Tuning a minibinder against a bacterial ferredoxin domain

A lone arginine stands out from the cysteine-rich loop of the target, an acidic bacterial 2Fe-2S ferredoxin-type domain-containing protein. Nothing here was measured: all structures and binding effects were predicted by computation.

Target sequence: MLILKQFNLENIKITFKVDGIETSVVGEKDKTVLDSAIDNDIDAPYSCRGGACATCIGKIKNGKVELEQNYILTDSELEDGLILTCQAYPKSENIYIDIDDV

Starting binder, 93 residues: DVFEDFMRKSRKLTKKLKKKLRKRDGSNVIAEVEFEPEFDKKHGIDVLMTFLNVYIIDKKGNFREYNFELMFDPKRKKRDEKIFKIMIKEVLQ

Backbone model:
């Protein structure tokens, strides 16, 4: 019997630390991490004014994301794990994002 | 109070940004930070909408523009002060 382990990104768990509280949700590969937080009533900060918003910045401490756009973060800040949660899509099965300590 | 402290720090950083940009290559620079108090109905608190606007015309006439916004939350002062500094660093880069 041939067992093929499929490495599709379909079992995504995103843990958010917001205001000292850790909450885990099911993520989706085609949904931003911010939208996953909002859809699950996690109080992640954002501004809906348009333009280049910095309010949604978070820090990834485990896992990987890919940013659709980045107008704000330097290469050094990206290396330190800073992300734009409103632009970030999951690229690993387990993701931990700290909103408090960026 | 915490809002006045944030506004003072942000204005100081914005003035320093303007001076650095002018010194770097002699550009004409407008750098302004603006604040709008708002009541955040979701959390029942006042927040400070913060806007950093920078306009740069270099000696060759090339134009660059930055318009960044940040919702400053007094409960997240340390976080949001760091984020304003990130906005400043992006303009300097």
């Amino acid at each position: 019997m041939l067992i093929l382990k499929q490495f599709n990104l379909e079992n995504i768990k995103i843990t958010f630390k917001v205001d000292g509280i850790e909450t885990s949700v099911v993520g989706e590969k085609d949904k931003t991490v911010l939208d996953s937080a909002i859809d699950n009533d996690i109080d992640a900060p954002y501004s809906c004014r348009g333009g280049a918003c910095a309010t949604c910045i978070g820090k990834i401490k485990n896992g990987k994301v890919e940013l659709e756009q980045n107008y704000i973060l330097t290469d050094s800040e990206l290396e330190d794990g800073l992300i734009l949660t409103c632009q970030a899509y999951p690229k690993s099965e387990n993701i931990y994002i700290d909103i408090d300590d960026v | 109070d915490v809002f006045e402290d944030f506004m003072r720090k942000s204005r100081k950083l914005t003035k320093k940004l303007k001076k650095k940009l002018r010194k770097r290559d002699g550009s004409n620079v407008i750098a302004e930070v603006e604040f709008e108090p708002e009541f955040d109905k979701k959390h029942g608190i006042d927040v400070l909408m913060t806007f950093l606007n920078v306009y740069i015309i270099d000696k060759k006439g090339n134009f660059r523009e930055y318009n960044f916004e940040l919702m400053f939350d007094p409960k997240r002062k340390k976080r949001d002060e760091k984020i304003f500094k990130i906005m400043i660093k992006e303009v300097l880069q």

At the start, the binder's third strand made backbone hydrogen bonds to that loop, near the arginine, R49. Its second helix lay against target A54, I57, I72 and the terminal V102. Each variant was compared with the template, meaning the best design so far.

With M87→W, predicted binding weakened. Both side chains rested on target A54 from the second helix, but with tryptophan the binder lost contacts to target R49 and A52 while gaining one to T74. The bulky ring may have shifted the fit.

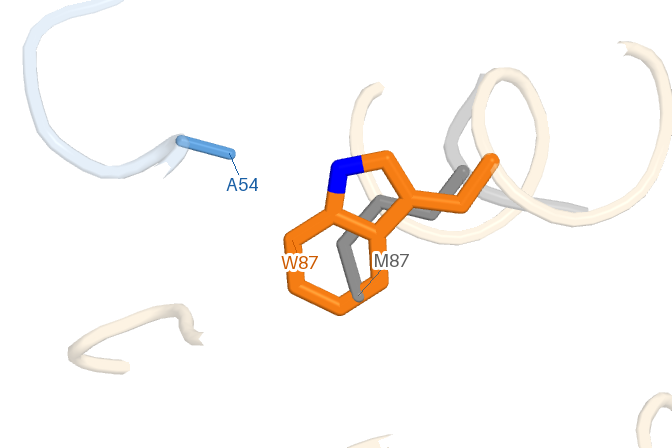
M87→W beside target A54, with the old side chain gray, the new one orange and target residues blue. Only one of the repeated predictions is pictured each time, with dashes for its possible hydrogen bonds; the discussion ignores those that don't recur across predictions.

The R79→A variant was predicted to be a far worse binder than the template. From the second helix, arginine had hydrogen-bonded to the backbone of target T55, I57 and I99. A methyl side chain cannot make such bonds, which probably explains why no reliable bound arrangement emerged.

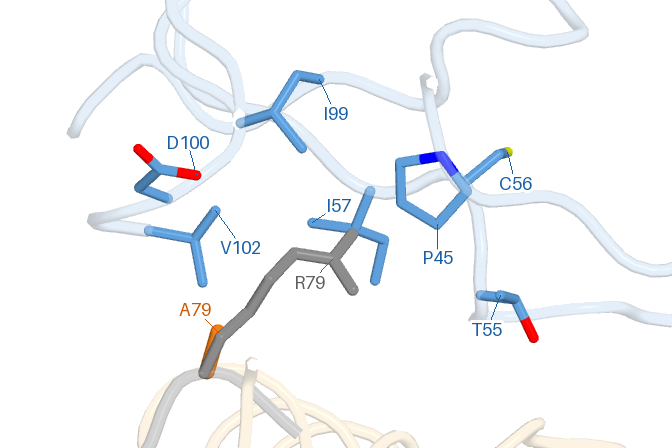
R79→A overlaid on the template's pose, near target T55, I57 and I99.

With E90→N in place, modelled binding rose. This second-helix position kept its contact with target I72 and added a hydrogen bond to that residue's backbone. Either the bond or the removal of negative charge near an acidic target could have helped. This variant became the template.

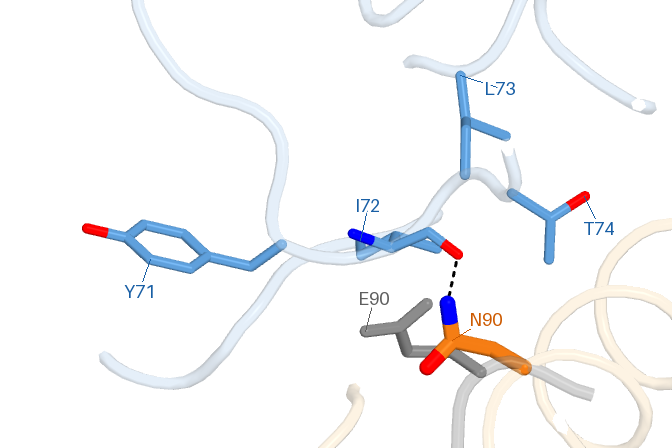
E90→N beside target Y71, I72, L73 and T74.

The K89→R variant was predicted to bind more loosely than the template. On the second helix, lysine had only grazed target E77, whereas arginine formed a salt bridge with it. The contacts did not explain the loss.

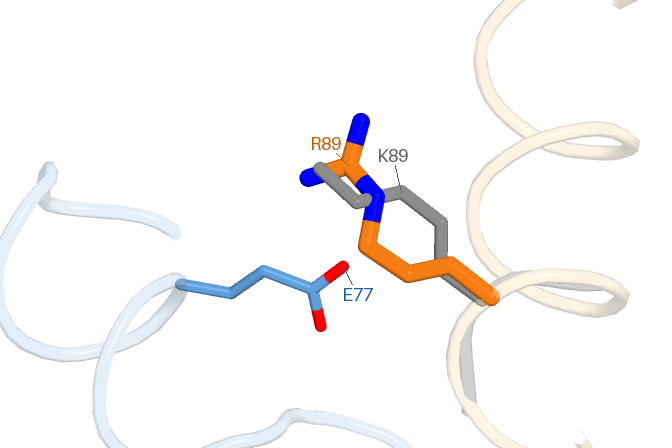
K89→R beside target E77.

Following K82→M, computed affinity was maintained. Methionine lay against target V102 as lysine had, suggesting that this second-helix contact needed no charge. Elsewhere, the binder gained a contact with target P45 and lost its salt bridges to R49 and a contact with A52. The template kept its lysine.

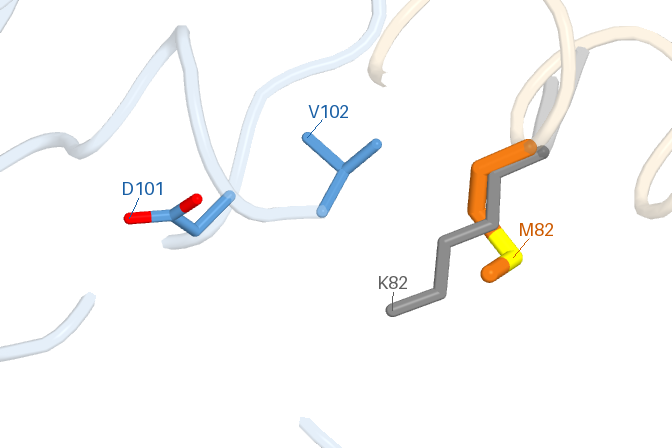
K82→M near target D101 and V102.

R79→S was predicted to impair binding. Serine hydrogen-bonded to the backbone of target D100 and V102, in place of arginine's bonds to T55, I57 and I99. The binder's salt bridges to target D19 and D43 were also reshuffled. Serine was presumably too short to reach the original partners.

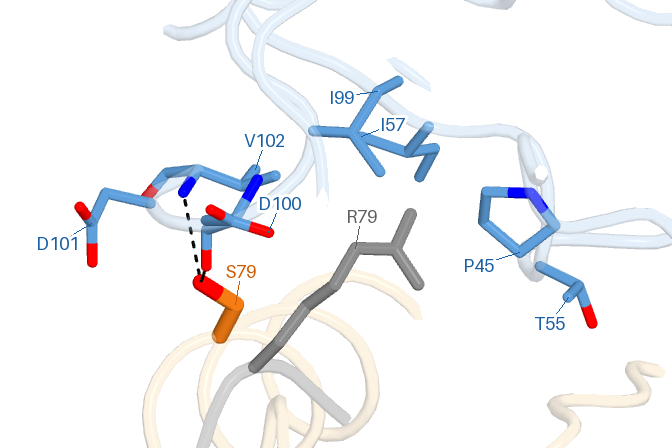
R79→S among target T55, I57, I99, D100 and V102.

With N90→P, predicted binding weakened sharply. Asparagine had touched and hydrogen-bonded to target I72, while the proline variant could not be placed on the target with confidence. Proline lacks a backbone amide hydrogen and may have distorted the end of the helix.

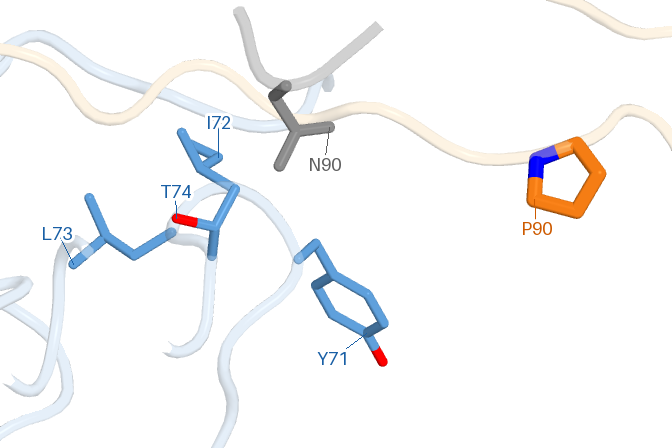
N90→P overlaid on the template's pose, near target Y71 to T74.

The K82→R variant was modelled as about as good a binder as the template. Arginine stayed against target V102 and added a salt bridge to D101. An exposed charge pair may barely repay the cost of shedding water, and the edit was not kept.

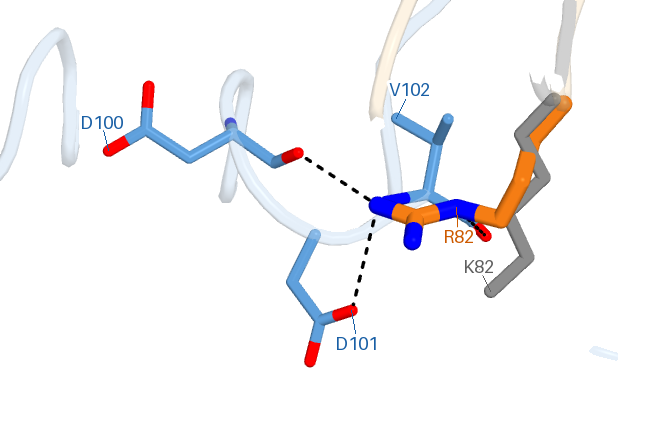
K82→R near target D100, D101 and V102.

With H43→R + M49→Y in place, predicted binding rose. In a binder loop, arginine replaced histidine's hydrogen bond to target D43 with a salt bridge, while neighbouring K42 lost its own bridge to that aspartate. On the second strand, tyrosine leaned on target R49 as methionine had, and binder F51 joined it there. Charge pairing, aromatic packing or both may have contributed, since neither edit was tried alone. Both entered the template.

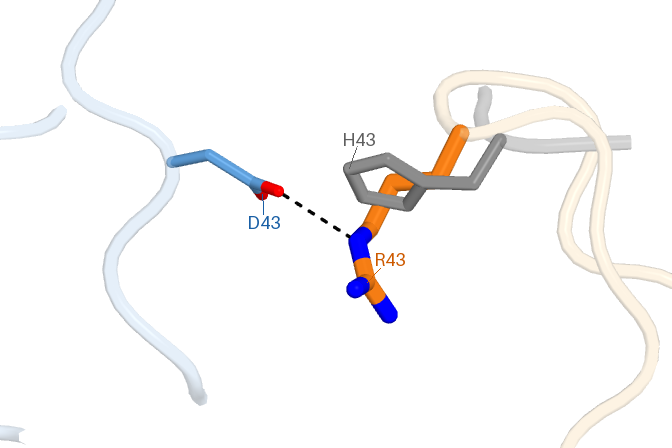
H43→R beside target D43.

The I88→V variant came out on par with the template in predicted binding. Neither side chain at this second-helix position made lasting contact with the target, so one carbon fewer probably mattered little. Isoleucine stayed.

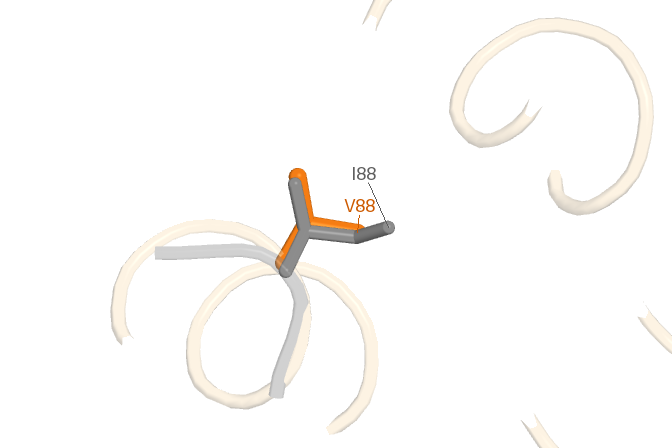
I88→V, with no target residue near enough to draw.

Following N90→A, computed affinity increased. Alanine gave up the hydrogen bond to target I72 but still nestled against it, and binder I86 now reached I72 too. The bond was therefore dispensable. A compact, uncharged residue compatible with a helix seemed to suit this spot, which would also account for glutamate and proline faring worse. Alanine was carried forward.

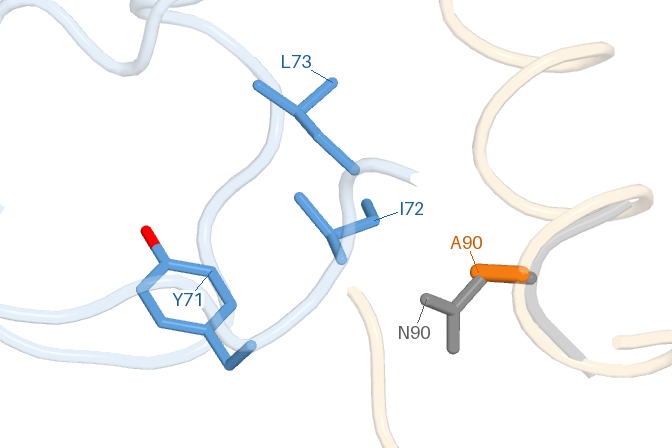
N90→A beside target Y71, I72 and L73.

K42→I made no appreciable difference to predicted binding. This binder loop lysine no longer had a stable partner on the target, and isoleucine found none either. The template was unchanged.

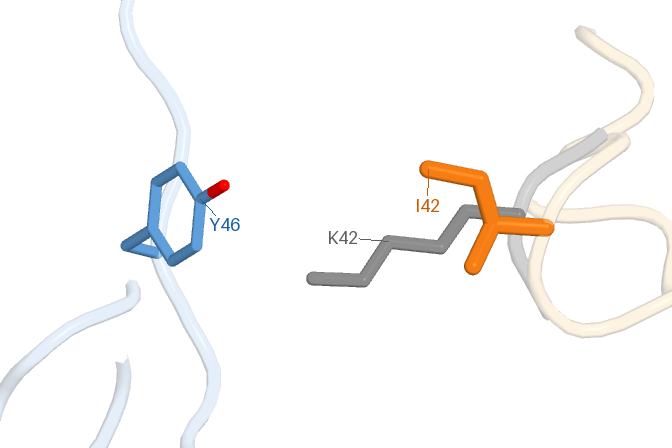
K42→I near target Y46.

With R76→N, modelled binding weakened greatly. From a binder loop, arginine had formed salt bridges with target D19 and D43, hydrogen-bonded to the D43 backbone and rested on P45. Asparagine merely brushed D19, and binder R43 and R79 lost some packing as well. Both length and positive charge probably mattered here.

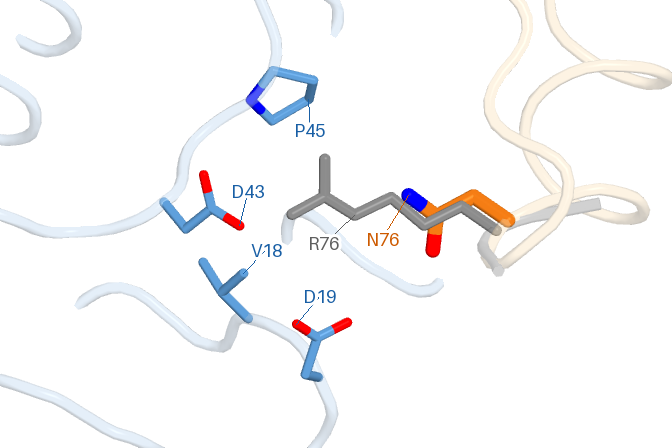
R76→N among target V18, D19, D43 and P45.

The K89→E variant was predicted to bind about as well as the template and was not adopted. Lysine had scarcely reached target E77, and glutamate only skimmed T74 and E77. Such marginal contact might excuse a charge reversal, though it left the earlier loss with arginine unexplained.

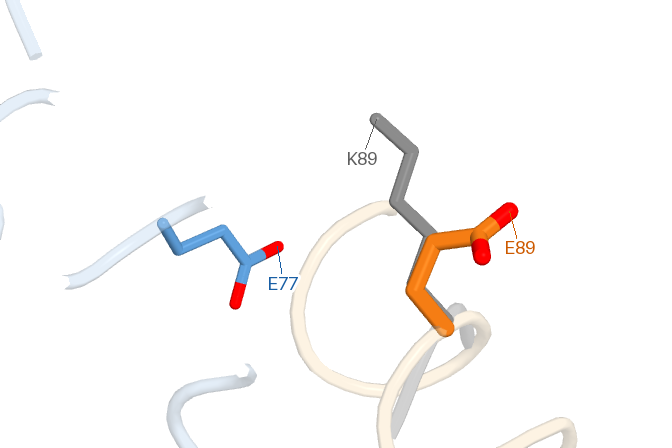
K89→E beside target E77.

With K60→N in place, computed binding stayed level. This binder loop position had no persistent contact with the target before or after, and lysine was retained.

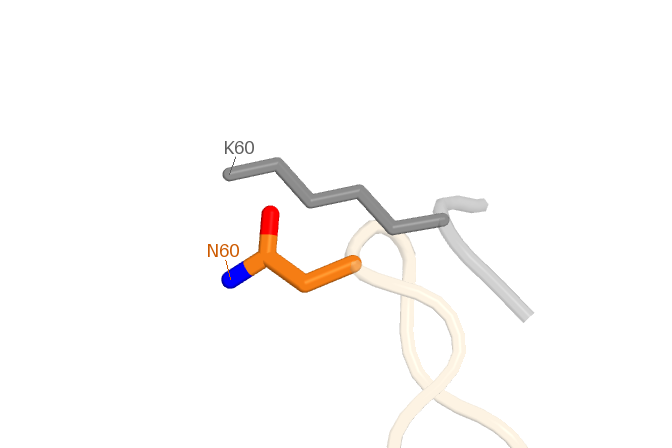
K60→N, with no target residue close enough to show.

The R79→F variant was predicted to bind far more loosely than the template, and it yielded no trustworthy docked structure. Arginine had lain against target P45 and I99 while bonding to the backbone of T55, I57 and I99. Phenylalanine offered bulk but no side-chain hydrogen-bond donor. Together with alanine and serine, it suggested that this site needed both reach and donors.

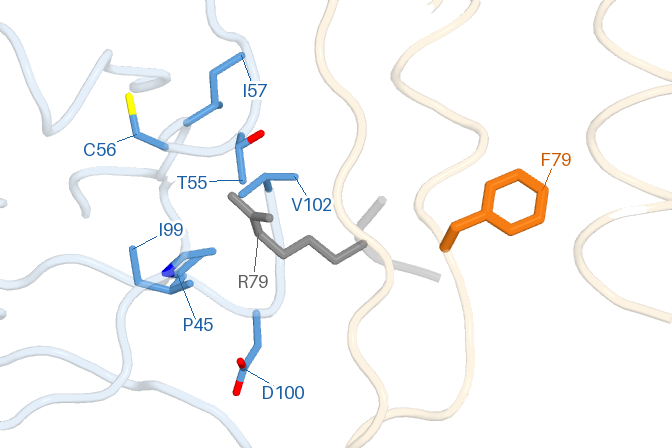
R79→F overlaid on the template's pose, near target P45, T55, I57 and I99.

The best design overall carried H43→R + M49→Y + E90→A, the last reached by way of asparagine. It was predicted to bind far better than the starting design, with a confidently modelled interface.

Final binder: DVFEDFMRKSRKLTKKLKKKLRKRDGSNVIAEVEFEPEFDKKRGIDVLYTFLNVYIIDKKGNFREYNFELMFDPKRKKRDEKIFKIMIKAVLQ

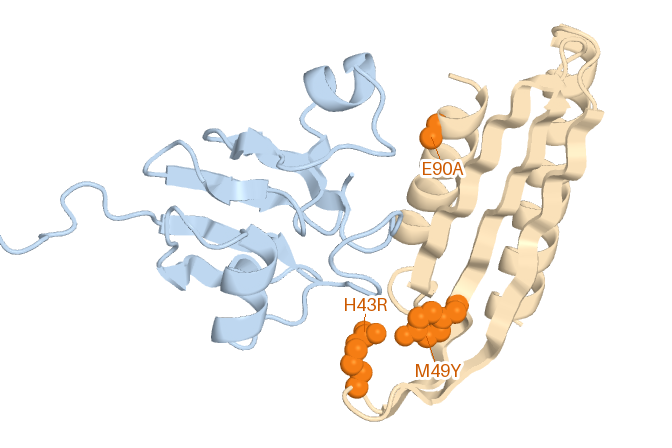
The final complex, with the target pale blue, the binder pale orange and the changed side chains as orange spheres.

Above all, the predictions favored two binder arginines: R79, donating hydrogen bonds to the target backbone at T55, I57 and I99, and R76, spanning target D19 and D43. Around them, binder E69 and M71 bonded through their backbone to the cysteine-rich loop, while the hydrophobic I83, I86 and M87 covered target A54, I57 and I72. Alanine was the best residue tried at binder position 90. Binder R43 and Y49 were favored as a pair, although in the final model the tyrosine lay on target S47, and the conspicuous target R49 was no longer among the contacts.

The predictions argued against replacing R76 or R79, putting tryptophan at binder position 87 or placing proline at 90. Arginines at binder positions 82 and 89 added salt bridges without improving predicted binding, so positive charge appeared most useful on this acidic target where one side chain could engage several partners at once.